# Designing a nanobody against a tail protein

A valine on one of the tail protein's helices sits at the centre of this site, with nonpolar neighbours around it and charged residues toward the edges. Every structure and binding outcome here is a prediction, with no measured affinity behind it.

Target sequence: MSNETDNVITLETPIKRGEQLINSVTLMKPNAGTLRGLSLASVANADVDALIKVLPRITSPSLTEQEVGALDLVDMVALAGKVVGFLSPASAQ

Starting nanobody, numbered sequentially along its chain: EVQLVESGGGLVQAGESLRLSCAASGSISSLWVMGWYRQPPGKQREGVAAILSTNKTFYAESVKGRFAISKANAKNTVYLQMNSLRPEDTAVYYCKVQSETSDYWGQGTQVTVSS

Co-folded model of the target and the binder:
Amino acid sequence: MSNETDNVITLETPIKRGEQLINSVTLMKPNAGTLRGLSLASVANADVDALIKVLPRITSPSLTEQEVGALDLVDMVALAGKVVGFLSPASAQ
Amino acid sequence: EVQLVESGGGLVQAGESLRLSCAASGSISSLWVMGWYRQPPGKQREGVAAILSTNKTFYAESVKGRFAISKANAKNTVYLQMNSLRPEDTAVYYCKVQSETSDYWGQGTQVTVSS
């Protein structure tokens, strides 16, 4: 069960979609196509503008750019940590 | 077995400073995020500050300019310098460490700021 629980982030501040709440998101490991049009260095360095563009491509439920840009600090950081981890040479092993 | 040892909490007067520390030990894999959460009395837990393995830092708006996060990589330790403390900073402060596969939480340390 490690693959699903390893990639699930529980949001400390749930995202509202009307009357619905998103309490968690699952992150998908990106491939080269996922990063098309983005700087790999900017994504690996957790540049906020790059995260706003890449997170919609790799979250389930898929977040919008507006929702990513409005994330509470710790939730943005938690997602950024997973993104940095996906691109880490140590995790590629 | 990753273990987190938190220290530095206590009771202080408004305007004073505290420094929290959190040392990670045990079977430590790559640590990607180290950070601090807090839970004020009767309220939801909220994020305070975080530092990534790349040294990029993030702060909650309510603490910007007053709190500073730093780390010592050789010691796997994260610090939170809390200056100009206010009564609304009163909370249990939790260290959280995020690795590739797991999140680890400290036991929490009480910070109480009296007026």

That valine is Val77, initially covered by the binder's Val33, Ala50 and Phe58. Each step is compared with the working design, the best one so far.

## 1. Positions 52 and 98

Methionine in place of Leu52 (CDR2), with alanine in place of Gln98 (CDR3), is predicted to diminish binding. No reliable complex emerges. Leu52 only grazes target Ala46 and Ala80, but Gln98 hydrogen-bonds to the backbone of target Ala78, which alanine's side chain cannot do.

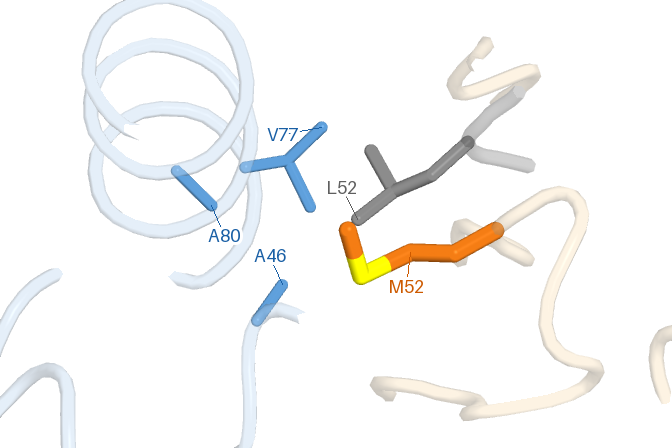
Methionine in place of Leu52 near Ala46, Val77 and Ala80, with the old side chain gray, the new orange and target residues blue. These views use one predicted model apiece and draw its polar contacts as dashes; the text goes by what most predictions agree on, which may be fewer bonds.

## 2. Positions 58 and 59

Leucine in place of Phe58 and arginine in place of Tyr59, both in CDR2, come out behind, with an uncertain binding position. Phe58's ring rests on target Leu73 and Val77, and leucine may cover them less well. Tyr59 merely brushes Leu73.

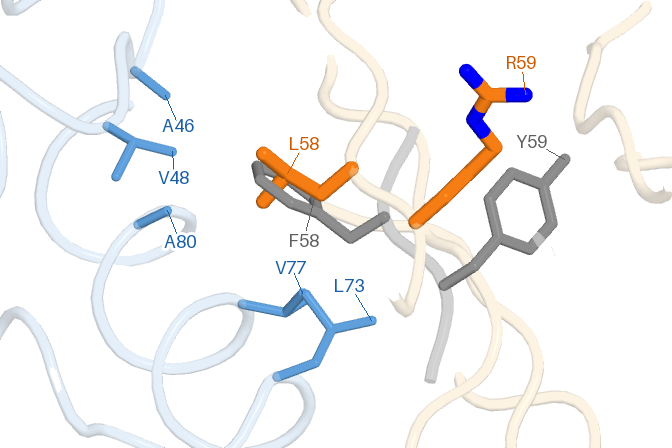
Leucine in place of Phe58 and arginine in place of Tyr59, with target Ala46, Leu73 and Val77.

## 3. Positions 31 and 32

In CDR1, isoleucine in place of Leu31 and tyrosine in place of Trp32 are predicted to be advantageous, and both carry forward. Neither residue at 31 makes lasting contact. Tryptophan lies against target Gly85, while tyrosine also covers Gly81, and binder Thr54 now meets target Val84. Glycines leave a helix surface open, which plausibly suits a flat ring.

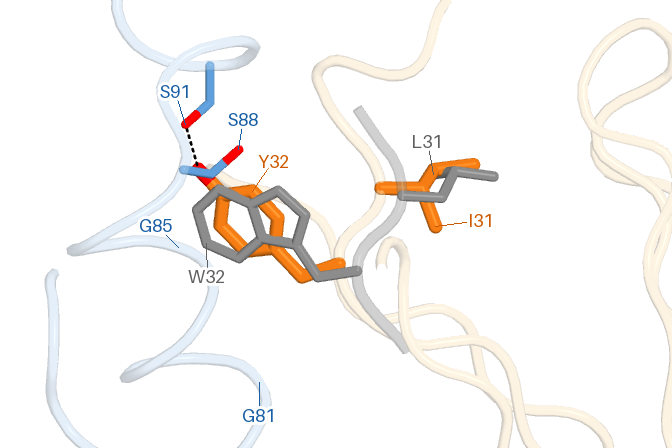
Isoleucine in place of Leu31 and tyrosine in place of Trp32, with target Gly81, Gly85 and Ser88.

## 4. Positions 30 and 59

Leucine in place of Ser30 (CDR1) and isoleucine in place of Tyr59 are predicted to be tolerated, but bring no gain and are not kept. Position 30 trades target Ser91 for Ala90, while 59 still only skims Leu73.

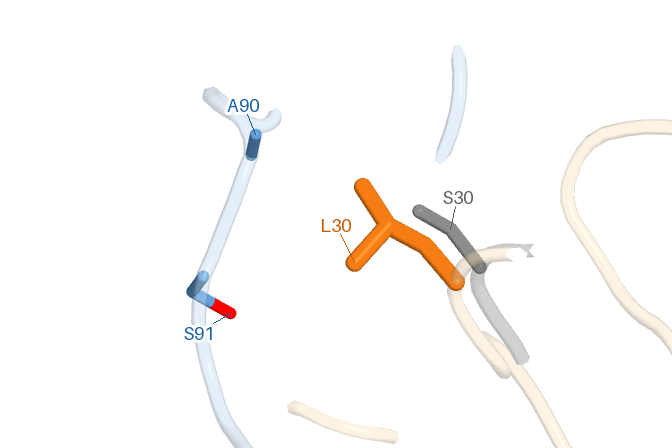
Leucine in place of Ser30, with target Ala90 and Ser91.

## 5. Positions 32 and 98

Phenylalanine in place of Tyr32, with tryptophan in place of Gln98, comes out ahead in the prediction and becomes the working design. Phe32 keeps target Gly81, leaves Gly85 and reaches Ile9 and Lys82. Trp98 exchanges the backbone hydrogen bond for nonpolar contact with target Val74 and Ala78.

The nanobody also shifts. Its framework Tyr37 meets target Glu12 and hydrogen-bonds to Asp75, and its Gly47 backbone bonds to target Asp72. Binder Thr54 and Lys56 lose their packing against target Val84 and Ala46. Better burial of the helix may explain the gain, though neither swap can be credited alone.

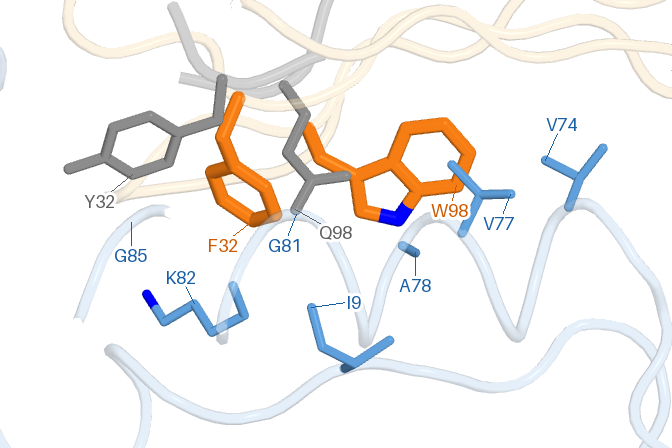
Phenylalanine in place of Tyr32 and tryptophan in place of Gln98, with target Ile9, Val74, Ala78, Gly81 and Lys82.

## 6. Positions 32 and 54

Predicted binding falls sharply with tryptophan in place of Phe32 and serine in place of Thr54 (CDR2). The model cannot settle on a complex. Thr54 hardly reaches target Val84, so suspicion falls on the larger ring: accommodated in the starting design, it may not fit Phe32's spot by target Ile9 and Lys82.

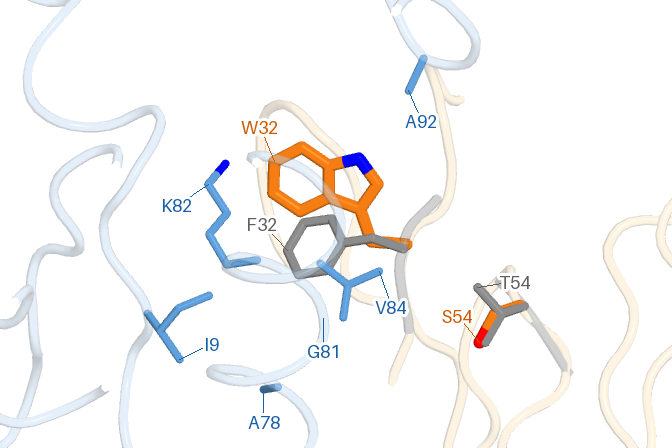
Tryptophan in place of Phe32 and serine in place of Thr54, overlaid on the earlier pose near target Ile9, Lys82 and Val84.

## 7. Positions 59 and 98

Tryptophan in place of Tyr59 and valine in place of Trp98 are predicted to be severely damaging, leaving no dependable binding position. Position 59 is peripheral, whereas valine is probably too short to span target Val74 and Ala78 as Trp98 does.

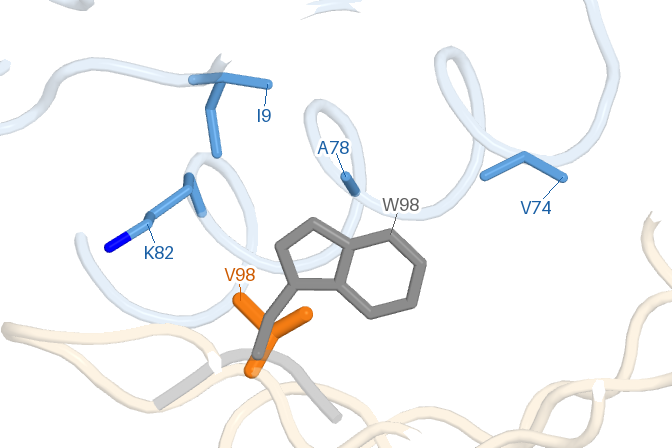
Valine in place of Trp98, with target Val74 and Ala78.

## 8. Positions 50 and 100

Leucine in place of Ala50 (CDR2), with glycine in place of Glu100 (CDR3), comes out far behind. The variant is not placed with any certainty. Leucine could crowd target Val74 and Val77, which alanine already touches, and glycine removes a salt bridge to target Lys82. Either might be responsible.

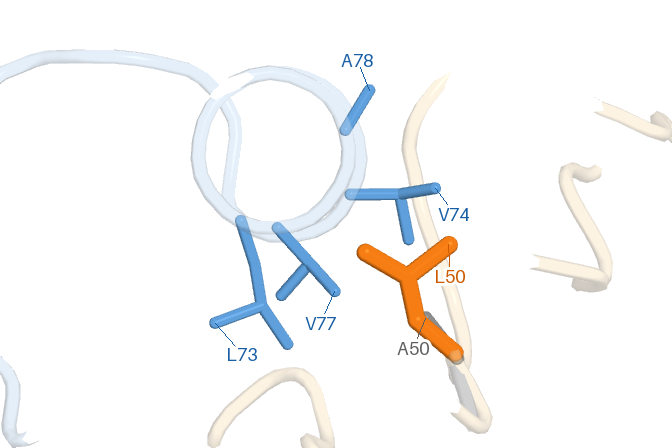
Leucine in place of Ala50, overlaid on the earlier pose near target Val74 and Val77.

## 9. Positions 32 and 33

Tryptophan in place of Phe32 and threonine in place of Val33 (CDR1) are predicted to diminish binding greatly. As in step 6, no trustworthy complex forms. Besides the bulkier ring, threonine would put a hydroxyl against target Val77, which offers no side-chain hydrogen bond.

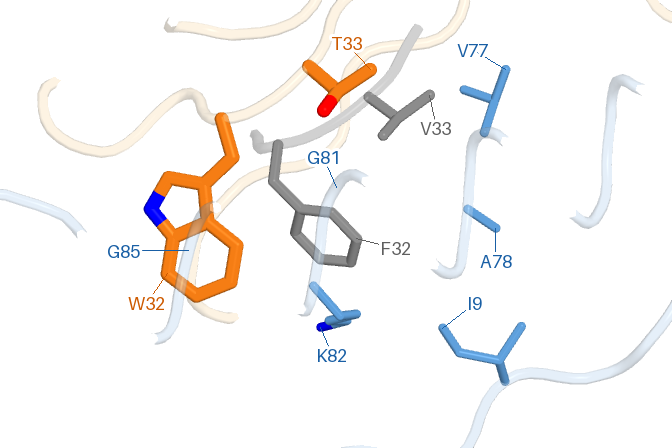
Tryptophan in place of Phe32 and threonine in place of Val33, with target Ile9, Val77, Gly81 and Lys82.

## 10. Positions 30 and 98

With alanine in place of Ser30 and leucine in place of Trp98, the prediction is much worse, and docking is unresolved. Ser30 has no persistent partner here, so the likelier cause is the lost ring over target Val74 and Ala78. Hydrophobicity alone seems insufficient at 98.

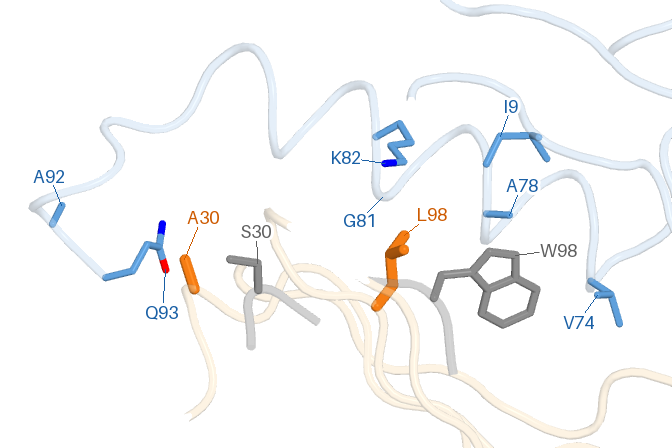
Alanine in place of Ser30 and leucine in place of Trp98, with target Val74, Ala78 and Ala92.

## 11. Positions 33 and 52

Glutamine in place of Val33 and methionine in place of Leu52 are predicted to be very damaging, yielding no credible arrangement. Both outgoing residues lie against target Val77. A polar amide and a more flexible chain probably enclose it less well.

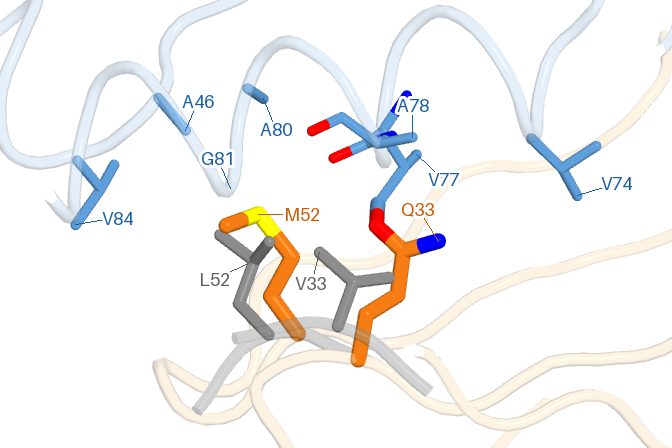
Glutamine in place of Val33 and methionine in place of Leu52, with target Val77, Ala78 and Ala80.

## 12. Positions 33 and 56

Leucine in place of Val33, with proline in place of Lys56 (CDR2), falls far behind in the prediction. Leu33 keeps target Val77 and adds Ala78, but binder Phe32 loses target Ile9. Proline also gives up Lys56's hydrogen bond to the backbone of target Asn45 and may distort the loop.

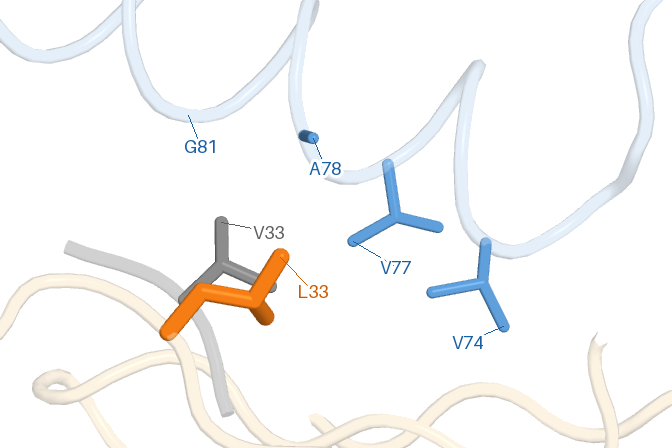
Leucine in place of Val33, with target Val77 and Ala78.

## 13. Positions 59 and 102

Histidine in place of Tyr59 and glycine in place of Ser102 (CDR3) are predicted to boost binding, and both join the working design. The contacts do not explain this: 59 still just grazes target Leu73, and 102 has no regular partner before or after.

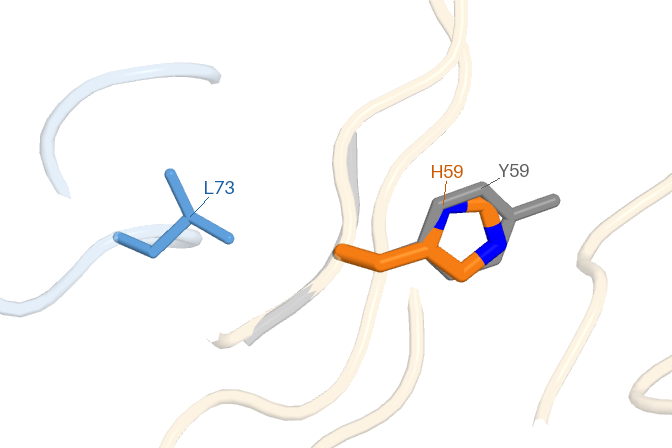
Histidine in place of Tyr59, with target Leu73.

## 14. Positions 59 and 98

Tyrosine in place of His59 and glutamine in place of Trp98, both starting residues, come out far behind. Position 59 stays marginal. Gln98 touches target Ala78 and regains the backbone hydrogen bond, but loses Val74. The nanobody shifts, with Phe32 moving from target Lys82 to Gly85 and Tyr37 losing target Glu12 and Asp75. This partial undoing of step 5 suggests that Trp98 sets the orientation.

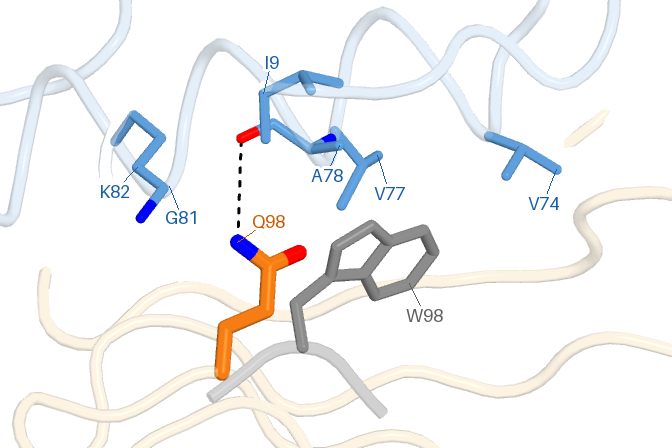
Glutamine in place of Trp98, with target Val74, Ala78 and Lys82.

## 15. Positions 96 and 102

In CDR3, asparagine in place of Lys96 and glutamate in place of Gly102 are predicted to be highly damaging, and the complex becomes uncertain. Short, neutral asparagine cannot reproduce Lys96's salt bridge with target Glu12. That is a plausible cause, though the added charge at 102 may contribute.

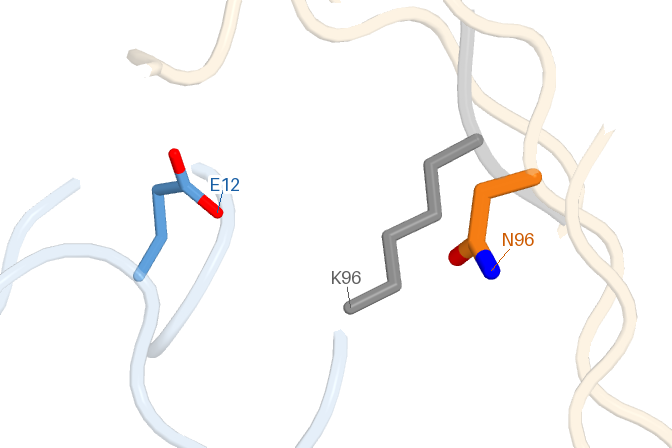
Asparagine in place of Lys96, with target Glu12.

## 16. Positions 33 and 58

Leucine in place of Val33 and tyrosine in place of Phe58 are predicted to diminish binding. Leu33 again adds target Ala78 to Val77, while Tyr58 keeps target Leu73 and Val77 and hydrogen-bonds to the Ala46 backbone. These added contacts do not account for the decline, though leucine may be too bulky.

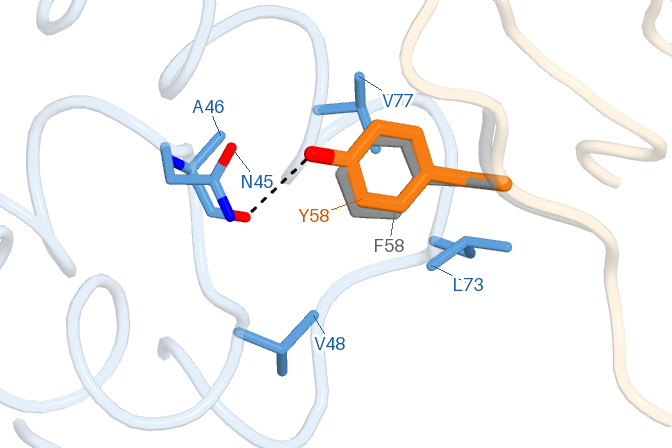
Tyrosine in place of Phe58, with target Ala46, Leu73 and Val77.

## What the target wants

The best design is that of step 13, carrying Ile31, Phe32, His59, Trp98 and Gly102. It is predicted to bind far better than the start, with a confidently modelled interface.

Final sequence: EVQLVESGGGLVQAGESLRLSCAASGSISSIFVMGWYRQPPGKQREGVAAILSTNKTFHAESVKGRFAISKANAKNTVYLQMNSLRPEDTAVYYCKVWSETGDYWGQGTQVTVSS

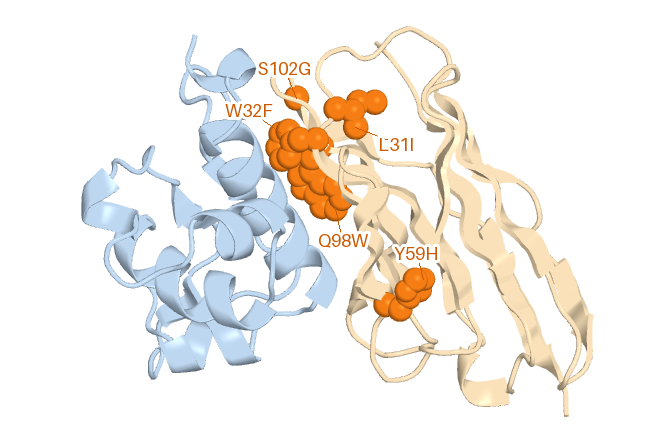
The final complex, with the target pale blue, the binder pale orange and side chains that differ from the start as orange spheres.

The predictions favor nonpolar cover for the target helix: binder Trp98 over Val74 and Ala78, Phe32 against Ile9, Gly81 and Lys82, and Val33, Ala50, Leu52 and Phe58 around Val77. They also favor keeping complementary charges at the rim, where binder Arg45 and Lys96 pair with target Glu12, Lys56 with Asp47, and Glu100 with Lys82. In the framework, Tyr37 and the Gly47 backbone hydrogen-bond to target Asp75 and Asp72.

Because the swaps come in pairs, individual preferences remain inferences. The predictions argue against smaller residues at 98, tryptophan at 32 alongside Trp98, polar or larger residues at 33, extra bulk at 50, and removing the rim's salt bridges.